# Fitting a helical minibinder to a Bacillus DUF1878 protein

How can a small protein cover an oily strip of helix that has charged groups right beside it? This site on a DUF1878 domain-containing protein from Bacillus posed that problem. Burying its leucines and isoleucines should be favorable, but pulling water away from the neighboring arginines and glutamates is costly unless they find new partners.

Target sequence: MNDLERRIQMIEFRQELLFQNDGFSRLVYEYDLTREQRDKFYDLMELYSKRITDGEKVSHHSFEQEVYEISPQNDNNYHFVEFITKELFEAGRWEIVFKALYGKTPKYKNLFE

Starting binder: NLLEPVTEEQLEEMLDSLEKDLDKNARFVNATAKAEKKVKAAQKAGKGKTGKAAAQVAANKVEIMRILAGDMKRNQIIAVKYLVYLYEQSQ

Structure prediction before any mutation:
Amino acid sequence: MNDLERRIQMIEFRQELLFQNDGFSRLVYEYDLTREQRDKFYDLMELYSKRITDGEKVSHHSFEQEVYEISPQNDNNYHFVEFITKELFEAGRWEIVFKALYGKTPKYKNLFE
Amino acid sequence: NLLEPVTEEQLEEMLDSLEKDLDKNARFVNATAKAEKKVKAAQKAGKGKTGKAAAQVAANKVEIMRILAGDMKRNQIIAVKYLVYLYEQSQ
Repeated sequence: MNDLERRIQMIEFRQELLFQNDGFSRLVYEYDLTREQRDKFYDLMELYSKRITDGEKVSHHSFEQEVYEISPQNDNNYHFVEFITKELFEAGRWEIVFKALYGKTPKYKNLFE
Repeated sequence: NLLEPVTEEQLEEMLDSLEKDLDKNARFVNATAKAEKKVKAAQKAGKGKTGKAAAQVAANKVEIMRILAGDMKRNQIIAVKYLVYLYEQSQ
């Protein structure tokens, strides 16, 4: 795929994000994710949701590292990881992942009791 | 030839322009969404006639922003579709 075609596909994706205009789409745009990176993040959320449902313990640190591997342009940006996971929780998507990773922190403890 | 396909350089220049316009539109769309969120919070917190009146004035201003943001998004879709068409004709 040449550079021009890649840029066209990116602008198509970004205008779809603006049209969708939900909280998650705005973060995907703001943090400069490609469609592939967004899809890989969906796969990660599905994987963690399944592991939690199966009773496995999950690591917040490991989750953050995997998100950074998907989106290297956001490496070490722990606010990005929190924000994007939280937006999916607020949209009713993979809710148990945000609860498992952030639900016992002082910031969010009262939200979950 | 008067109807020759656009050149790759011309497509790149148009793409540069659309990318800049998209970022500008995104900032306005984001600002509109943040303003709407603040108005909804103020409506829930507002007490008495004065609080509700102020919230309604803010809500009316945000509605104008929402209309403008909608126009910008629709125009962006049209422009991007036209660029894709020109690219496909150049292949």

At the start, the binder's first helix ran from target L4 past R7 and R14 to Y29, while its second helix lay along the target from L4 to F19. All structures and effects described here came from computer predictions of the interface, and none was measured. Each mutant was made from the current lead, the best design up to that point, and compared with it.

## 1. L18→M

Binder L18, in the first helix, only grazed target I11. Methionine was expected to make little difference, so the starting design remained the current lead. M18 rested more fully against I11, but binder L15 lost its contact with that residue, suggesting that packing had merely been redistributed.

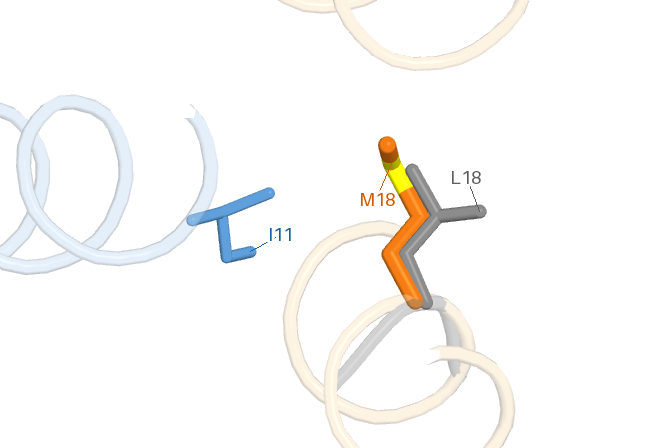
L18→M beside target I11, with the old side chain in gray, the new one in orange and the target in blue. Each close-up shows one of several predicted models, with close polar atoms joined by dashes; a bond that most other predictions lack is treated as absent in the text.

## 2. N75→H

In the second helix, binder N75 had no steady contact with the target. The mutation was expected to help, and this mutant became the current lead.

H75 had no steady partner either, but the pose shifted. Binder E19 and I77 met target I11, and binder V29 reached target R26. The benefit may have been indirect, since nothing at position 75 itself explained it.

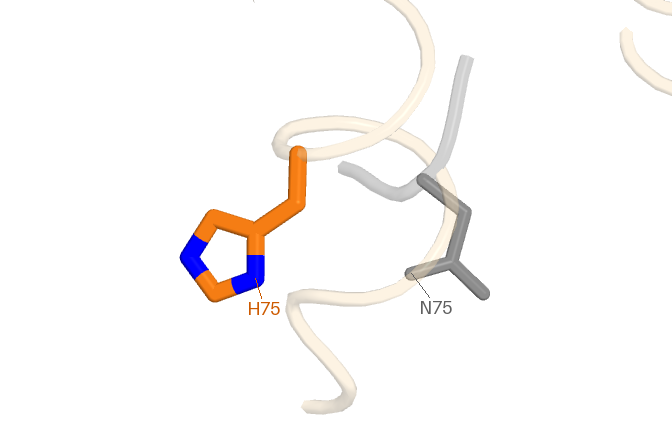
N75→H, with the old binder laid onto the new pose and no target residue near enough to draw.

## 3. A69→M

Binder A69, also in the second helix, lacked a lasting target contact. Methionine here was expected to help and was carried forward with H75.

M69 only brushed target N21, but the binder moved again, bringing its K73 against target F19 and its Q76 and I77 to target Q15. This reseating seemed a likelier cause than the methionine's own faint contact.

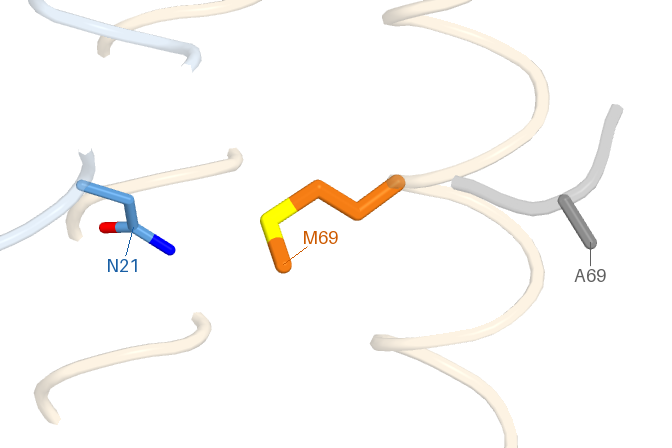
A69→M near target N21, with the old binder laid onto the new pose.

## 4. L83→K

Late in the second helix, binder L83 lightly touched target I8 and I11. No real change was expected from lysine, and the current lead stood. K83 made no steady target contact. The leucine had probably contributed little, leaving room for a charged replacement that could face water.

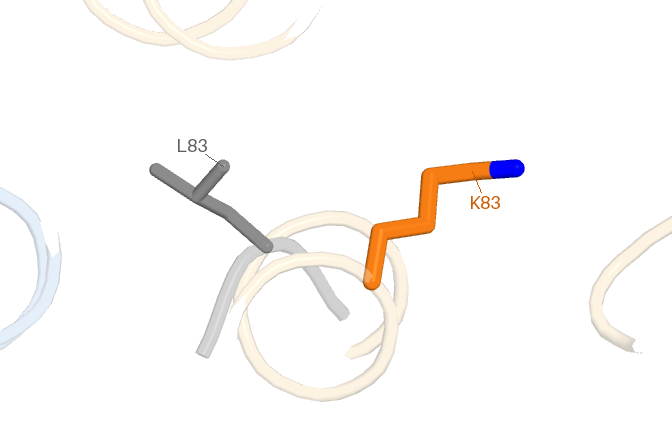
L83→K, with the old binder laid onto the new pose and no target residue close enough to show.

## 5. D23→L

Binder D23, in the first helix, hydrogen-bonded to target Y29 through both backbone and side-chain interactions. Leucine was expected to hurt badly, so the aspartate stayed.

L23 made only glancing contact with Y29, and neighboring binder L22 lost its packing against target I11 and Q15. A leucine side chain cannot hydrogen-bond, and losing that polar attachment probably loosened this part of the helix.

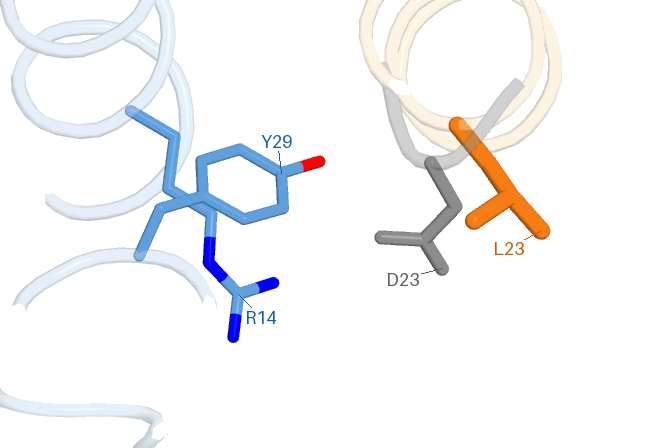
D23→L with target R14 and Y29.

## 6. V80→H

From the second helix, binder V80 rested against target I11 and Q15. The expected effect of histidine was neutral, and it was not kept.

H80 retained those contacts, reached target E12 and hydrogen-bonded to the backbone of target I8. However, binder I77 lost its hydrogen bond to Q15, and binder V84 left E12. The gains and losses may have canceled.

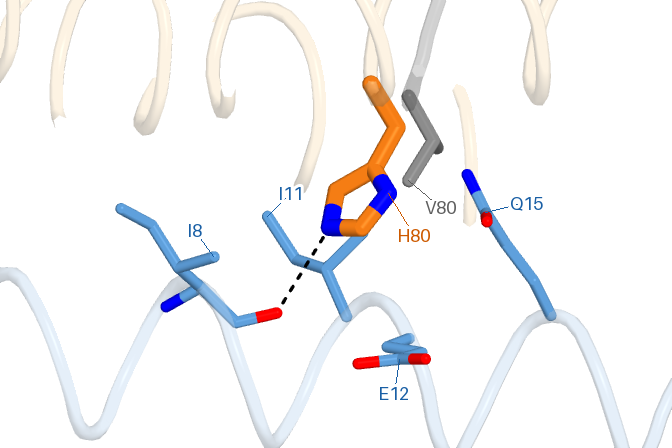
V80→H among target I8, I11, E12 and Q15.

## 7. L22→K

Binder L22, in the first helix, lay against target I11 and Q15 and made a backbone hydrogen bond to target Y29. This mutation was expected to hurt severely and was dropped.

The mutant could not be placed reliably on the target, so its contacts were unknown. A plausible explanation was the cost of putting a charge where leucine had covered nonpolar surface, close to the positive target R14.

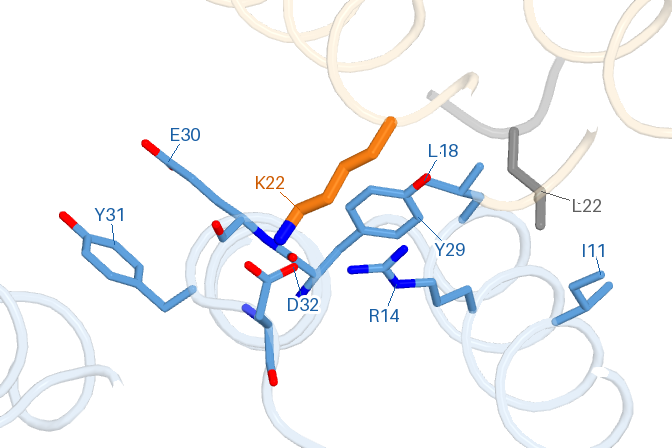
L22→K laid onto the earlier design's pose, with target I11, R14, L18, Y29, E30, Y31 and D32.

## 8. Y87→T

Near the binder's C terminus, Y87 covered target E5 and I8. Threonine was expected to hurt, leaving the current lead unchanged. T87 still touched I8 but no longer reached E5, and binder V84 lost target E12. The short side chain probably covered less of this end of the site than the ring had.

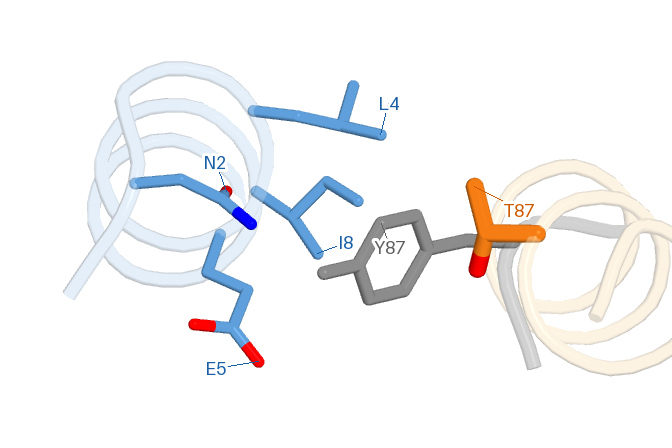
Y87→T with target N2, L4, E5 and I8.

## 9. L22→R + D23→E + N30→E

In the first helix, binder L22 contacted target I11, Q15 and Y29, binder D23 hydrogen-bonded to Y29, and binder N30 grazed target R26. Together the mutations were expected to hurt greatly, and none was retained.

In a shifted pose, R22 formed a salt bridge with target D32 but sat near the like charge of target R14. Binder E23 had no steady partner, and the binder's new E30 lay against the target's own E30. Repulsion and lost hydrogen bonds could both have contributed, though no single mutation could be blamed.

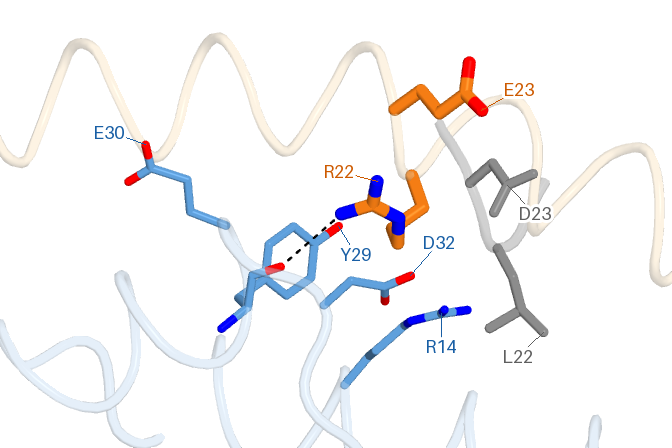
L22→R + D23→E with target R14, Y29, E30 and D32, the old binder laid onto the new pose.

## 10. K37→H

Farther along the first helix, binder K37 had no persistent target contact. Histidine was expected neither to help nor to hurt, and the lysine stayed. H37 found no partner either, consistent with a position outside the interface.

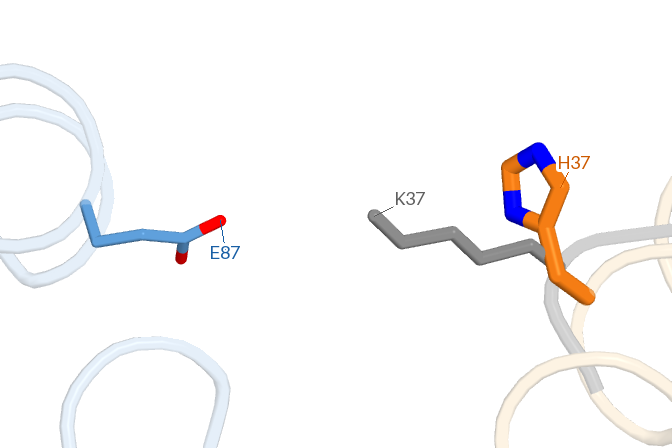
K37→H with target E87.

## 11. R27→K + V62→A + I77→E

Binder R27 in the first helix and V62 in the second had no steady target contacts. Binder I77 leaned on target F19 and made a backbone hydrogen bond to target Q15. The combination was expected to help, and all three mutations entered the current lead.

None of the new side chains held a target contact, but the pose changed and the second helix now engaged through different residues. Binder M65 met target F19, binder H75 settled among target I8, I11, E12 and Q15, and binder Y82 covered the target's N-terminal end. A charge at position 77 might have disfavored the old arrangement, but its effect was not separated from the other two.

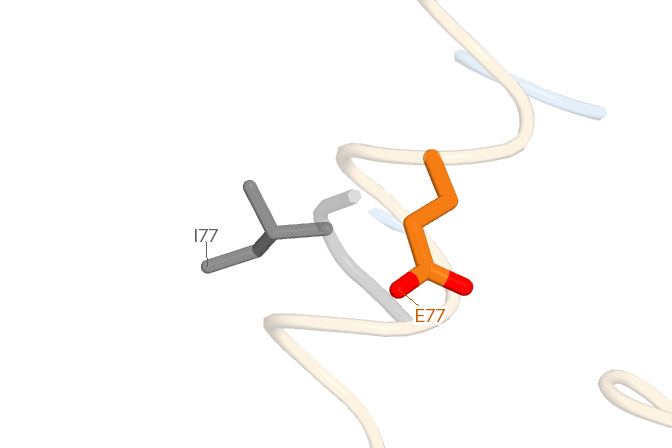
I77→E, with the old binder laid onto the new pose and no target residue within drawing range.

## 12. D71→E + H75→E + Y82→Q

Along the second helix, binder D71 made a backbone hydrogen bond to target Q15. Binder H75 hydrogen-bonded to the backbone of target I8 and touched I8, I11, E12 and Q15. Binder Y82 hydrogen-bonded to target N2 and covered L4, E5 and I8. Changing all three was expected to hurt, so the current lead was kept.

None of the replacements held a steady contact, and the shifted binder withdrew M65 from target F19 and L68 from target L18. Losing the rings, or placing a glutamate near target E12, could have unseated the helix.

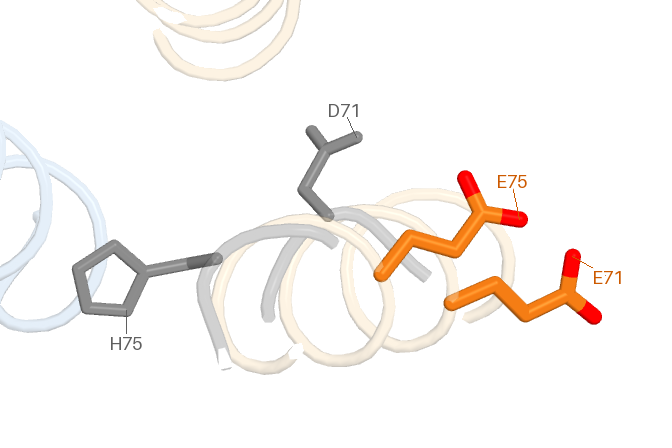
H75→E + D71→E, with the old binder laid onto the new pose and no target residue near enough to appear.

## 13. D71→H

This mutant changed only binder D71, with its backbone hydrogen bond to target Q15. Little was expected to change, and the mutation was set aside. H71 merely skimmed Q15, while binder L22 gained contact with target R14 and L18. The hydrogen bond appeared either dispensable or offset by the new packing.

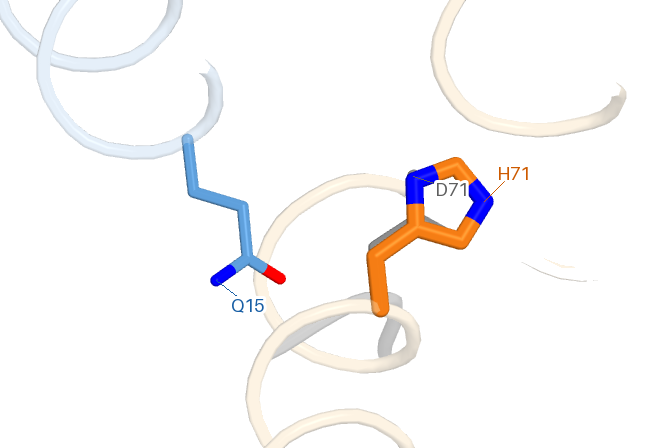
D71→H beside target Q15.

## 14. L11→G

Early in the first helix, binder L11 sat against target L4. Glycine was expected to hurt and was not adopted. G11 scarcely reached L4, and the salt bridge between binder D23 and target R14 disappeared. Glycine offers no side chain for packing and tends to destabilize helices, and either property could have mattered.

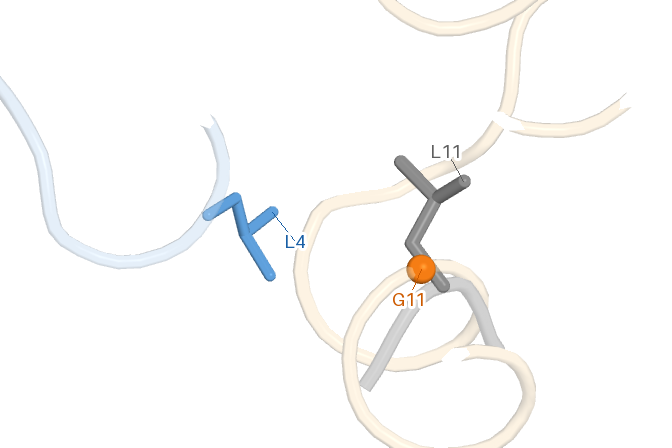
L11→G beside target L4.

## 15. N25→L + N60→D + H75→L

Binder N25 in the first helix and N60 in the second had no stable target partners. Binder H75 touched target I8, I11, E12 and Q15 and hydrogen-bonded to the I8 backbone. The expected result was roughly a tie, so the current lead remained.

L75 covered the same residues without the hydrogen bond, and binder L25 reached target L18. Filling the space at position 75 may have mattered more than the bond, although the added packing at 25 could have masked a loss.

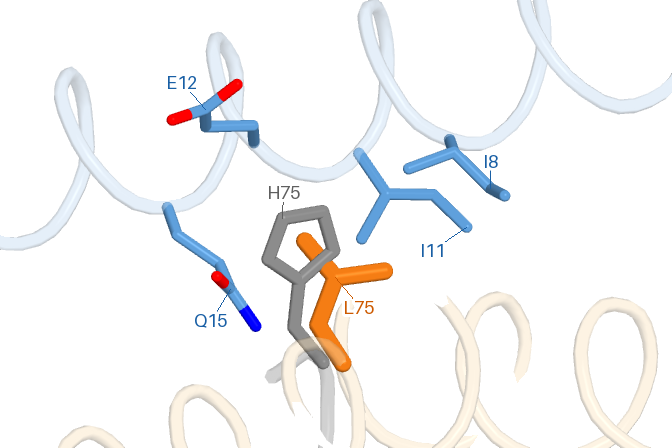
H75→L among target I8, I11, E12 and Q15.

## 16. I78→W + A79→Y + Y82→H

In the second helix, binder I78 pressed against target I8, which binder A79 just brushed. Binder Y82 contacted target N2, L4, E5 and I8. These mutations were expected to hurt substantially and were discarded.

All three positions lost their target contacts, as did the hydrogen-bonding groups of binder D71 and H75. The large rings at 78 and 79 may not have fitted beside I8, and histidine may have been too short at 82, but their effects could not be separated.

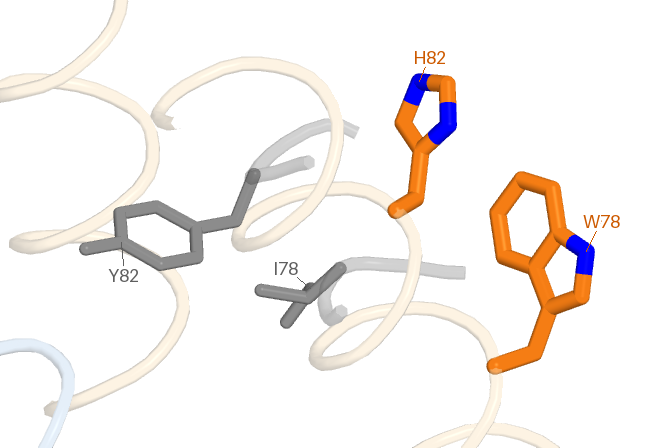
Y82→H + I78→W, with the old binder laid onto the new pose and no target residue close enough to draw.

## 17. N30→S

Binder N30, in the first helix, made only slight contact with target R26. The swap to serine was expected to hurt, and asparagine was retained.

S30 still grazed R26, so the local contacts did not explain the result. The pose shifted, however, separating binder L11, D23 and M65 from their respective interactions with target L4, R14 and F19.

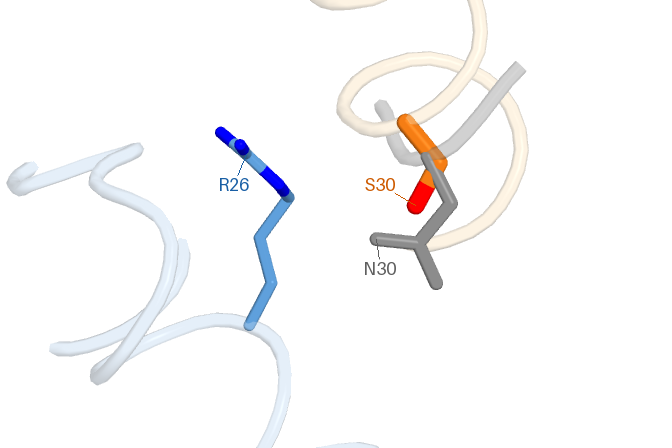
N30→S near target R26, with the old binder laid onto the new pose.

## The resulting design and what the target favored

Mutant 11 was the best overall, carrying R27→K + V62→A + A69→M + N75→H + I77→E. Together these were expected to help greatly relative to the start, and the interface was predicted with confidence.

Final binder: NLLEPVTEEQLEEMLDSLEKDLDKNAKFVNATAKAEKKVKAAQKAGKGKTGKAAAQVAANKAEIMRILMGDMKRHQEIAVKYLVYLYEQSQ

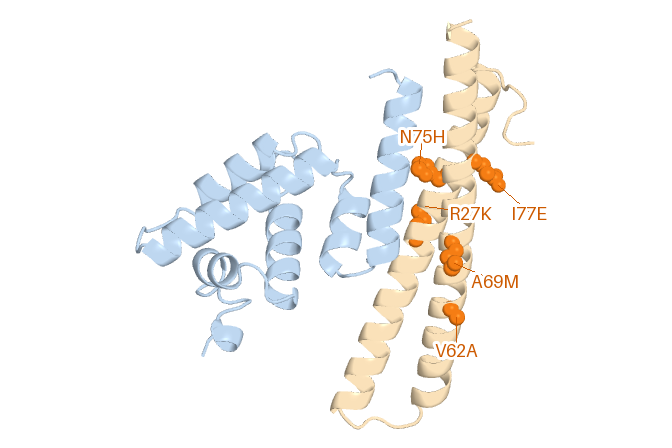
The whole final complex, with the target in pale blue, the binder in pale orange and the side chains that differ from the start as orange spheres.

On the binder's first helix, the predictions favored leucines at 11 and 22, covering target L4 and I11, and an aspartate at 23 to pair with target R14 and Y29. Asparagine was preferred to serine at 30. Binder L15 added packing, and D16 and E19 formed salt bridges with target R7, though these three were never varied.

On the second helix, the favored pose placed nonpolar binder M65, L68 and M72 around target F19. It used a space-filling residue at 75, histidine or possibly leucine, with isoleucine at 78 against target I8 and tyrosine at 82 over target L4 and E5. Support for 78 and 82 came only from combined mutations.

The predictions argued against a positive charge at binder position 22, leucine at 23 and glycine at 11, and less directly against like charges across the interface and bulky rings at 78 and 79. Overall, they favored covering the target's nonpolar strip with well-fitting side chains while giving its polar edges complementary partners.